Nanobody Edits Against the Plasmid Maintenance System Killer Protein

Target, the plasmid maintenance system killer protein: MSAPPFELLFTTEAEKVIVDLRSQQQFASKFKKVRKALRLLEQEGPRHPGSHSHDDKSVPGPEGATLWESYVENRTPSAWRIWWIYGPGEGQLTIVTIGPHP
Starting nanobody, numbered sequentially along the chain: DVQLVESGGGLVQPGGSLRLSCAASGRTFSHYVMGWFRQAPGKEREFVVAIDSSGSTKDAVSLEGRFTISRDNAKNTVYLQINSLRPEDTAVYYCASDSLGLLGVFEDDSDDYYWGQGTLVTVSS

Computed backbone of the complex, before any changes:
């Protein structure tokens, strides 16, 4: 199991979400929280308590990989999360999407 | 432990050229966005130019293409070539990097980038 720091990779969907958040003033605060949460995953890893990472057993990830969920902000029903998977390479996390919990 | 160290600053005459370097250590930055910001006396720090992992670049439009970035991933180093120097280019130049690796979001001055200590460029006749 790889240790931090991790290399973050982004799907096209995740990249679009991040770029859109940056471009819209109404989401400036959310963009900062997302960036901070991503930095925490990178530098401290997904097991750091502040990320509140856990697997999402209800939805399989891409190609059947275990989908993980980490919080962007305080844990509320509507709190934004980062959904990600380990890999594809050693020491990598692939960010699948980012957004509010459905 | 990640560090960015700028070098190459100094005193140059108007119309001259200068090449700055930024050496990164502590990890490989090949997938990161790397770039340059500058801060003139009494002004806010501003974006200059950046390069992503694919070699794509973005520069501040007001700089009229006088600033060119390149990177050498084998040396974990980025370079800033500054041509046709003007007195208004006098500033402390900072190397910065973002693990997001997304060129489209790098223009913001952000506390969560990796930052170097800066190198002073003075343009004076």
């Amino acid at each position: 199991m790889s240790a931090p720091p991790f290399e973050l990779l982004f799907t096209t969907e995740a990249e679009k979400v991040i770029v859109d958040l940056r471009s819209q003033q109404q989401f400036a605060s959310k963009f900062k929280k997302v960036r901070k949460a991503l930095r925490l995953l990178e530098q401290e890893g997904p097991r750091h308590p502040g990320s509140h990472s856990h697997d999402d057993k209800s939805v399989p990830g891409p190609e059947g990989a275990t989908l993980w969920e980490s919080y962007v902000e305080n844990r509320t029903p509507s709190a934004w999360r980062i959904w990600w998977i380990y890999g594809p390479g050693e020491g990598q996390l692939t960010i699948v999407t980012i957004g509010p919990h459905p | 432990d990640v560090q960015l160290v700028e070098s190459g600053g100094g005193l140059v005459q108007p119309g001259g050229s200068l090449r700055l370097s930024c050496a990164a250590s502590g990890r490989t930055f090949s997938h990161y966005v790397m770039g340059w910001f500058r801060q003139a006396p009494g002004k806010e720090r501003e974006f200059v130019v950046a390069i992503d992992s694919s070699g794509s670049t973005k520069d501040a439009v007001s700089l009229e293409g006088r600033f060119t970035i390149s990177r050498d991933n084998a040396k974990n180093t980025v370079y800033l070539q500054i041509n046709s120097l003007r007195p208004e280019d006098t500033a402390v130049y900072y190397c910065a990097s973002d693990s997001l690796g997304l060129l489209g979001v790098f223009e913001d001055d952000s506390d969560d980038y990796y930052w170097g200590q800066g190198t002073l460029v003075t343009v004076s006749s």

Every structure and every change in binding described here is computed by a model; none has been measured in the lab.

1. The starting design is the first reference. What happens when two residues of its CDR3 loop are changed together, p.Ser99Arg + p.Val105Glu? Prediction: the pair is predicted to bind worse, so the reference stays. In the reference, Ser99 hydrogen-bonds to the target's Glu42, while Val105 packs against the target's Ile18, Val19, Arg22 and Phe31. Neither new side chain is placed with confidence. A likely reason is that glutamate brings charge into a largely nonpolar pocket, but the pair does not show which edit does the harm.

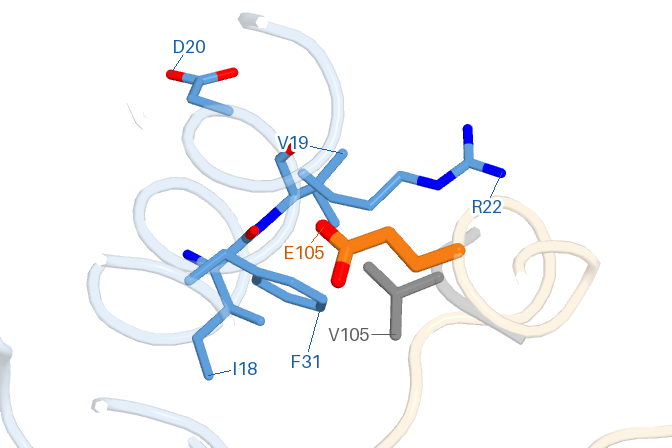
Close-up of p.Val105Glu laid onto the earlier design's pose, with the old side chain in gray, the new one in orange and the target's Ile18, Val19, Asp20, Arg22 and Phe31 in blue. Only one of the repeated predictions is pictured each time, with dashes for its possible hydrogen bonds; the text goes by what most predictions agree on, which may be fewer bonds.

2. Gly104 also lies in CDR3. What does an acidic side chain do there, as p.Gly104Asp? Prediction: the edit is predicted to be neutral, and the reference is unchanged. Gly104 only grazes the target's Arg22, and Asp104 only grazes the target's Val19. Elsewhere, the binder's Asp98 loses its salt bridge with the target's Arg39, and Val105 no longer packs on Phe31. Those losses would suggest a weaker design, so the contacts do not explain the even result.

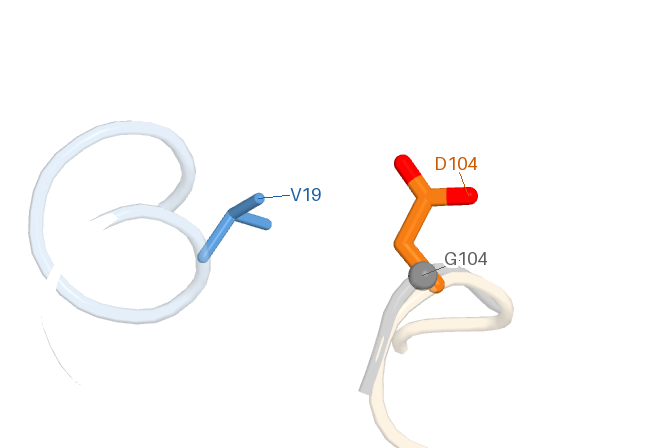
Close-up of p.Gly104Asp, with the target's Val19 drawn.

3. What if an acidic CDR3 residue loses its side chain altogether, as in p.Asp108Gly? Prediction: the calculation sees about the same binding, and the reference is kept. Asp108 forms a salt bridge with the target's Arg22; Gly108 merely brushes Arg35. The whole pose shifts. Val105 gives up its packing on Val19, Arg22 and Phe31, while Arg27 gains a hydrogen bond to the backbone of the target's Pro5. Leu100 gains packing on Arg39 and a hydrogen bond from its own backbone to Arg35. Perhaps the gains offset the losses.

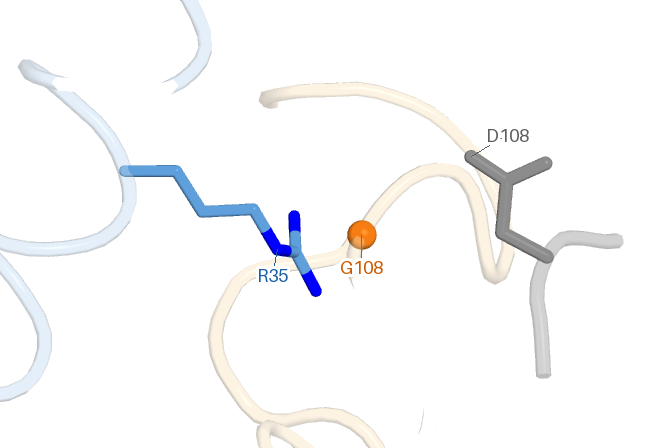
Close-up of p.Asp108Gly, the old binder laid onto the new pose, with the target's Arg35 drawn.

4. How does the first of the CDR3 edits from question 1 fare alone, as p.Ser99Arg? Prediction: it is disfavored by the calculation, and the reference stands. Ser99 packs on the target's Glu42 and hydrogen-bonds to it, whereas Arg99 has no dependable placement. Arginine's charge is opposite to that of Glu42, yet this is evidently not enough in the model; the side chain may simply be too large for a spot that suits a small one.

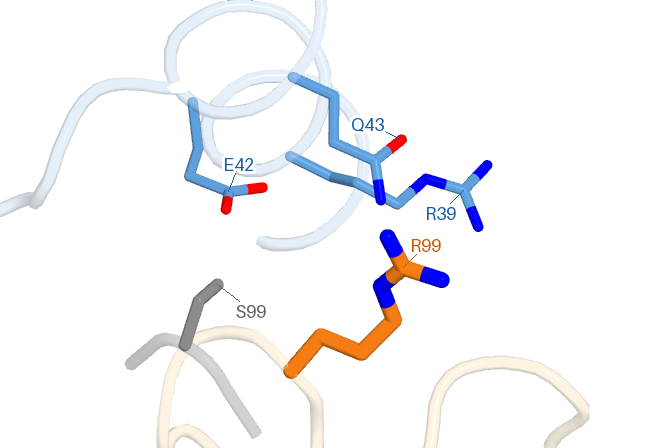
Close-up of p.Ser99Arg, with the target's Arg39, Glu42 and Gln43 drawn.

5. Leu100 sits near the start of CDR3. What follows from giving it a positive charge, p.Leu100Arg? Prediction: predicted affinity falls by a large margin, and the edit is not carried forward. Leu100 packs on the target's Phe10, Arg35 and Leu38, and the model cannot settle on a position for Arg100. The likely problem is charge: arginine is a poor match for nonpolar Phe10 and Leu38, and it would be repelled by Arg35.

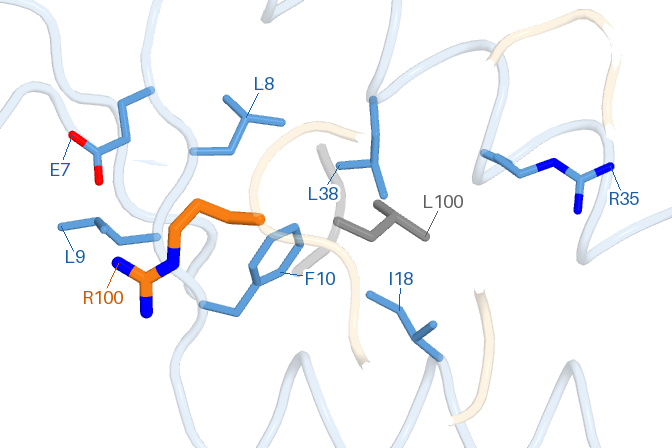
Close-up of p.Leu100Arg, with the target's Glu7, Leu8, Leu9, Phe10, Ile18, Arg35 and Leu38 drawn.

6. Suppose Val105 in CDR3 becomes polar but uncharged, through p.Val105Gln. Is that tolerated? Prediction: the edit is predicted to be deleterious, and the reference remains. Valine's packing on the target's Ile18, Val19, Arg22 and Phe31 is replaced by a glutamine whose position is uncertain. With no charge involved this time, polarity itself looks like the plausible fault in this mostly greasy pocket.

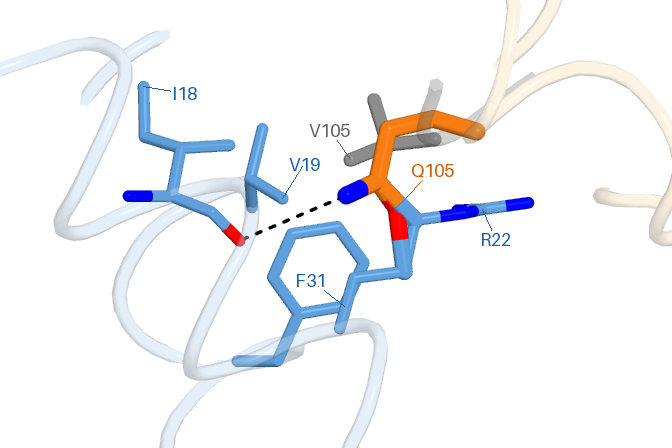
Close-up of p.Val105Gln, with the target's Ile18, Val19, Arg22 and Phe31 drawn.

7. Two CDR3 residues change at once in p.Ser99Lys + p.Tyr114Gln. Does the reference gain or lose? Prediction: it loses; the design is predicted to bind worse and is set aside. Ser99 contacts the target's Glu42, and Tyr114 hydrogen-bonds to the target's Gln43. Neither Lys99 nor Gln114 is modelled with confidence, so both contacts are in doubt. A long, charged side chain may again suit position 99 badly, though the share of each edit cannot be separated.

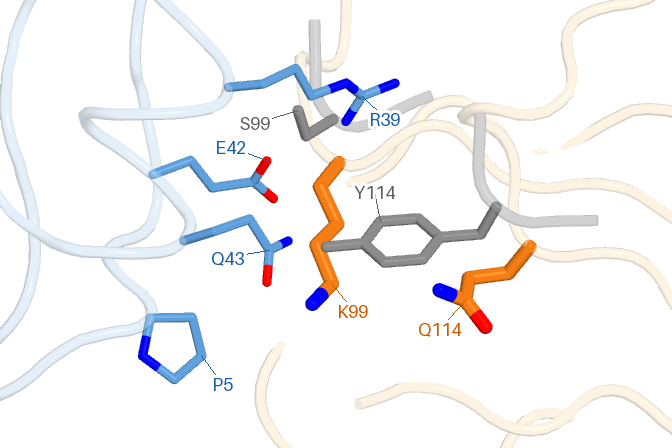
Close-up of p.Ser99Lys + p.Tyr114Gln, with the target's Pro5, Arg39, Glu42 and Gln43 drawn.

8. Tyr32 belongs to CDR1. What does a positively charged residue do in its place, as p.Tyr32Lys? Prediction: the edit is predicted to be beneficial, and it is carried forward in the new reference. Tyr32 barely meets the target's Glu42. Lys32 instead forms a salt bridge with the target's Glu7 and hydrogen-bonds to the backbone of Leu8. The binder's Phe29 also comes to pack on Pro5, Phe6 and Glu7, while His31 lets go of Glu7. The pairing of opposite charges is a probable source of the gain.

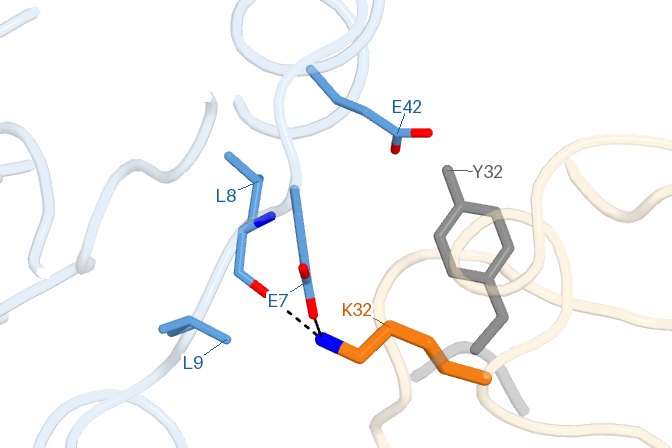
Close-up of p.Tyr32Lys, with the target's Glu7, Leu8, Leu9 and Glu42 drawn.

9. With Lys32 in place, could its CDR1 neighbor be charged too, through p.His31Arg? Prediction: the design is predicted to bind worse, so the reference keeps His31. That histidine has no lasting contact with the target, whereas Arg31 packs on the target's Glu7 and forms a salt bridge with it. In exchange, Phe29 loses its packing on Pro5, Phe6 and Glu7. The inference is that one more charge pair does not repay the lost aromatic packing.

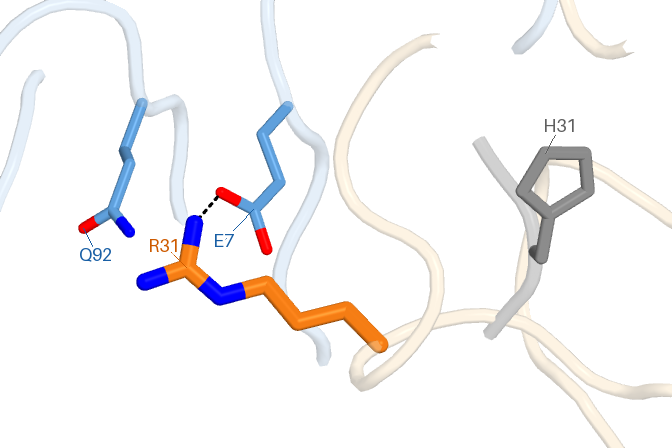
Close-up of p.His31Arg, the old binder laid onto the new pose, with the target's Glu7 and Gln92 drawn.

10. Ser110 is a small residue in CDR3. What does a large aromatic do there, as p.Ser110Tyr? Prediction: predicted affinity drops sharply, and the edit is rejected. Ser110 hydrogen-bonds to the target's Arg35, but Tyr110 finds no stable partner. The pose moves, and the binder loses Lys32's salt bridge with Glu7, Leu100's packing on Phe10 and Leu102's packing on Glu15. Tyrosine's bulk probably forces the shift.

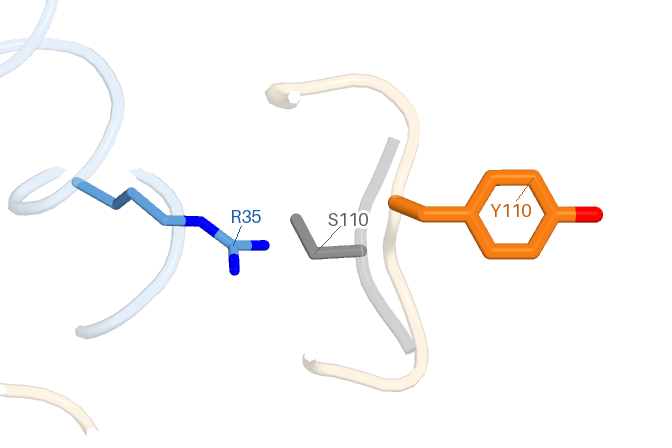
Close-up of p.Ser110Tyr, with the target's Arg35 drawn.

11. Two CDR3 leucines are altered together, p.Leu100Val + p.Leu102Tyr. How does the result compare? Prediction: the pair is disfavored by the calculation, leaving the reference as it was. Leu100 packs on the target's Phe10, Leu38 and Arg39; Val100 keeps only Leu38. Leu102 packs on Phe10, Glu15 and Ile18; Tyr102 keeps only Glu15. Ser99 also loses a hydrogen bond to Arg39. New contacts appear, from Ser30 to Glu42 and from Asp98 and Tyr113 to Arg35, but they seem not to make up for the lost nonpolar packing. The two edits cannot be judged separately.

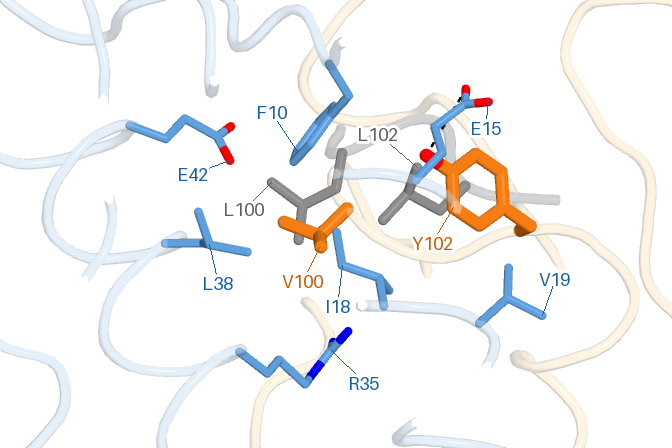
Close-up of p.Leu100Val + p.Leu102Tyr, with the target's Phe10, Glu15, Ile18, Val19, Arg35, Leu38 and Glu42 drawn.

12. Tyr113 lies near the end of CDR3. Does it matter if its ring is removed, p.Tyr113Asn? Prediction: hardly; the edit is predicted to be neutral, and the reference does not change. Tyr113 only skims the target's Arg35, and Asn113 has no firm contact. Leu100 also stops packing on Leu38. A side chain that contributes so little contact may be easy to replace.

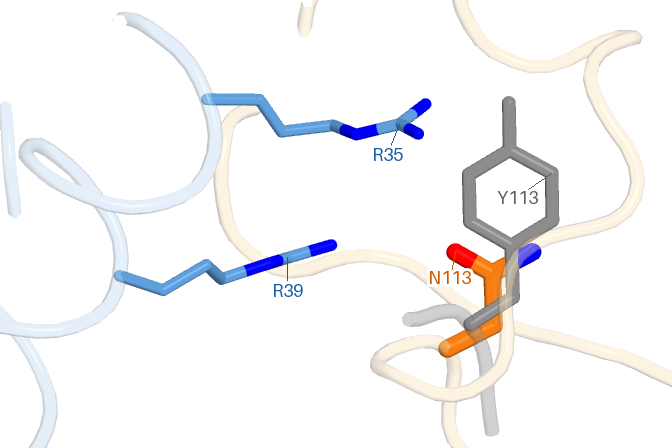
Close-up of p.Tyr113Asn, with the target's Arg35 and Arg39 drawn.

13. One edit in CDR1 and one in CDR3 are combined as p.Arg27Tyr + p.Leu102Val. Is the exchange worthwhile? Prediction: no, predicted affinity falls and neither edit is kept. Arg27 packs on the target's Pro5, while Tyr27 holds no steady contact. Leu102 packs on Phe10, Glu15 and Ile18, and the shorter Val102 reaches only Glu15. Asp98 and Asp112 gain contacts with Arg35. Lost packing is the likelier cause, but its source could be either edit or both.

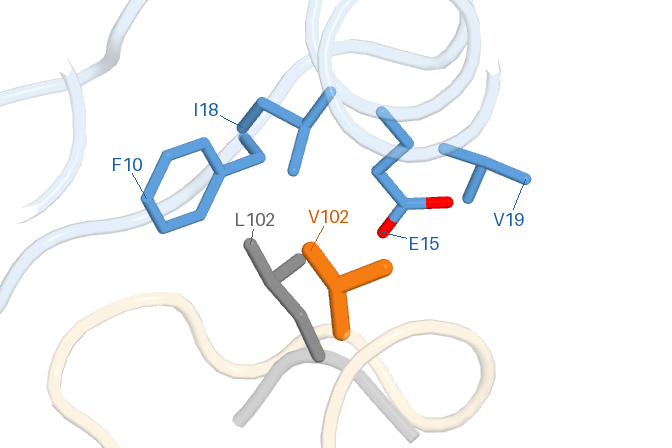
Close-up of p.Leu102Val, with the target's Phe10, Glu15, Ile18 and Val19 drawn.

14. Glu107 in CDR3 can be shortened without losing its charge, by p.Glu107Asp. Does so small a change register? Prediction: yes, the edit is favored by the calculation and joins p.Tyr32Lys in the new reference. Glu107 barely reaches the target's Arg22 in the previous reference, whereas Asp107 forms a salt bridge with it. Asp108 gives up its own salt bridge with Arg22, and Leu100 its packing on Phe10. The shorter acid may simply fit better beside this arginine.

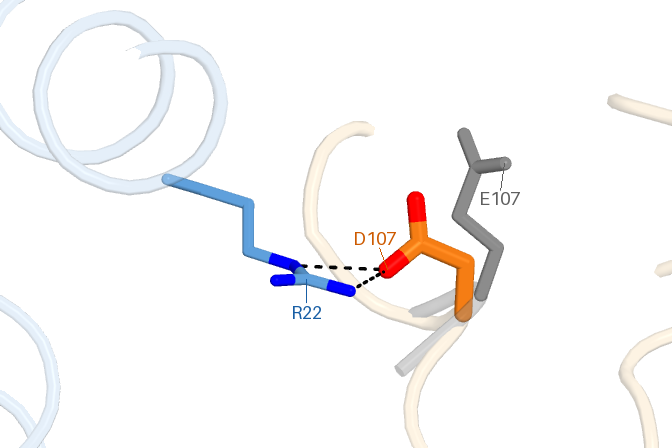
Close-up of p.Glu107Asp, with the target's Arg22 drawn.

15. What if Ser110 in CDR3 gains a negative charge instead of a ring, p.Ser110Asp? Prediction: binding is predicted to stay about level, so the reference is retained. Ser110 now scarcely touches the target's Arg35. Asp110 packs on Arg35 and forms salt bridges with both Arg35 and Arg39, and Asp112 adds packing on Arg39. These additions look favorable, yet no gain is predicted, and the contacts do not say why.

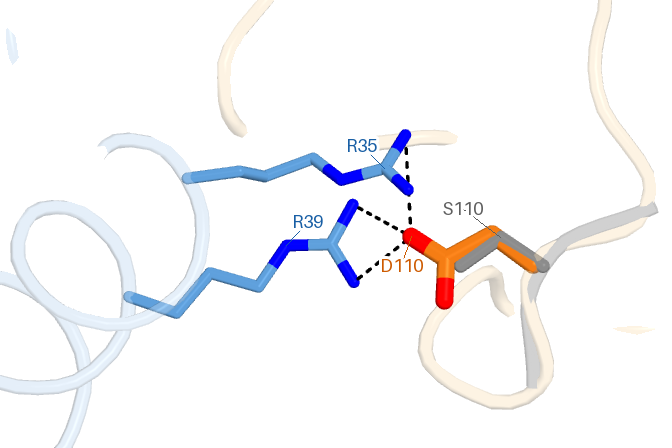
Close-up of p.Ser110Asp, with the target's Arg35 and Arg39 drawn.

16. An edit in CDR2 is joined to one in CDR3: p.Asp52Thr + p.Asp107Ile. What becomes of the reference's binding? Prediction: the pair is predicted to be strongly deleterious and is dropped. Position 52 has no steady contact before or after. Asp107's salt bridge with the target's Arg22 shrinks to a glancing touch from Ile107, and Asp108 loses its salt bridge with Arg35. Isoleucine has no charge to offer Arg22, which probably contributes, although the edits were not tested apart.

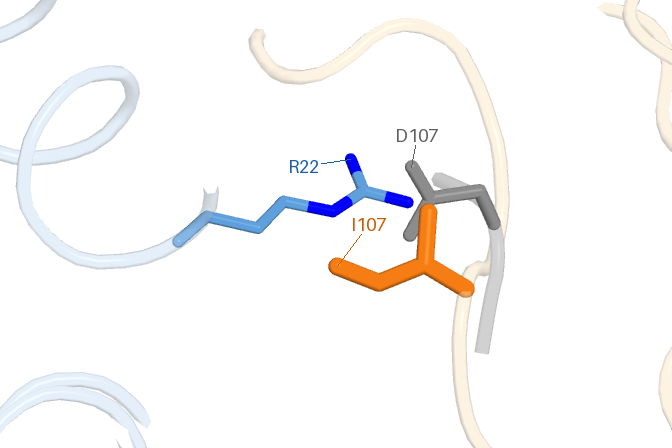
Close-up of p.Asp107Ile, with the target's Arg22 drawn.

17. Two CDR3 residues change in p.Leu100Phe + p.Asp109Pro. Better, worse or level? Prediction: the design is predicted to bind better, and both edits enter the reference. Leu100 packs on the target's Leu8, Leu38 and Arg39; Phe100 keeps these and adds Phe10 and Arg35. Position 109 touches nothing steadily in either version. Elsewhere, the binder's Lys32 packs on Glu7, Asp98 gains a salt bridge with Arg35, and Asp108 trades Arg35 for the target's Lys32. The larger aromatic surface may help, but proline's part is unknown.

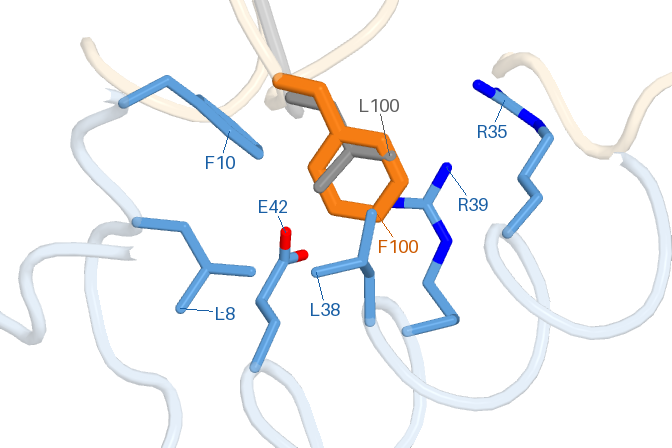
Close-up of p.Leu100Phe, with the target's Leu8, Phe10, Arg35, Leu38, Arg39 and Glu42 drawn.

The last reference is the overall best. It carries p.Tyr32Lys + p.Glu107Asp + p.Leu100Phe + p.Asp109Pro and is predicted to bind far better than the starting design.

Final nanobody: DVQLVESGGGLVQPGGSLRLSCAASGRTFSHKVMGWFRQAPGKEREFVVAIDSSGSTKDAVSLEGRFTISRDNAKNTVYLQINSLRPEDTAVYYCASDSFGLLGVFDDPSDDYYWGQGTLVTVSS

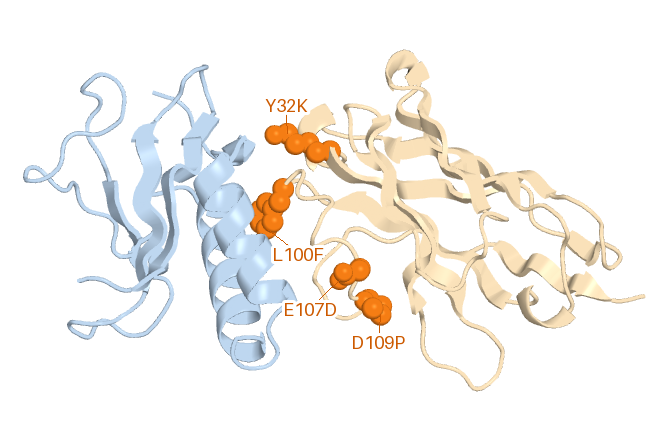
The whole final complex, with the target in pale blue, the binder in pale orange and the side chains that differ from the start as orange spheres.

What does this target want from a binder? The predictions favor a CDR3 that offers nonpolar side chains to one part of the site and acids to another, with CDR1 holding the edge. Position 105 faces the target's Ile18, Val19, Arg22 and Phe31 and calls for a nonpolar residue: glutamine alone is predicted to be worse, as is glutamate within a pair. Position 100 favors a large nonpolar side chain. Arginine is strongly disfavored there, and phenylalanine looks better than leucine, though it arrived together with proline at 109. Leucine appears the safest choice at 102, since valine and tyrosine both accompany worse predictions, each within a pair.

The target's Arg22, Lys32, Arg35 and Arg39 favor acids. Aspartate at 107 is preferred to glutamate, and isoleucine is part of a much worse pair. Asp98, Asp108, Asp111 and Asp112 also form salt bridges in the final model, but acids are not interchangeable or always needed: glycine at 108 is neutral in the starting design, and a further aspartate at 110 brings no predicted gain.

Position 99 favors small, polar serine; arginine is predicted to be worse alone, and lysine worse in a pair. Position 110 should avoid tyrosine's bulk. In CDR1, lysine at 32 suits the target's Glu7, while arginine at 31 costs the packing of Phe29. The broad advice is to avoid polar groups in the greasy pocket, long positive side chains at 99 and 100, and any new charge pair that sacrifices good packing.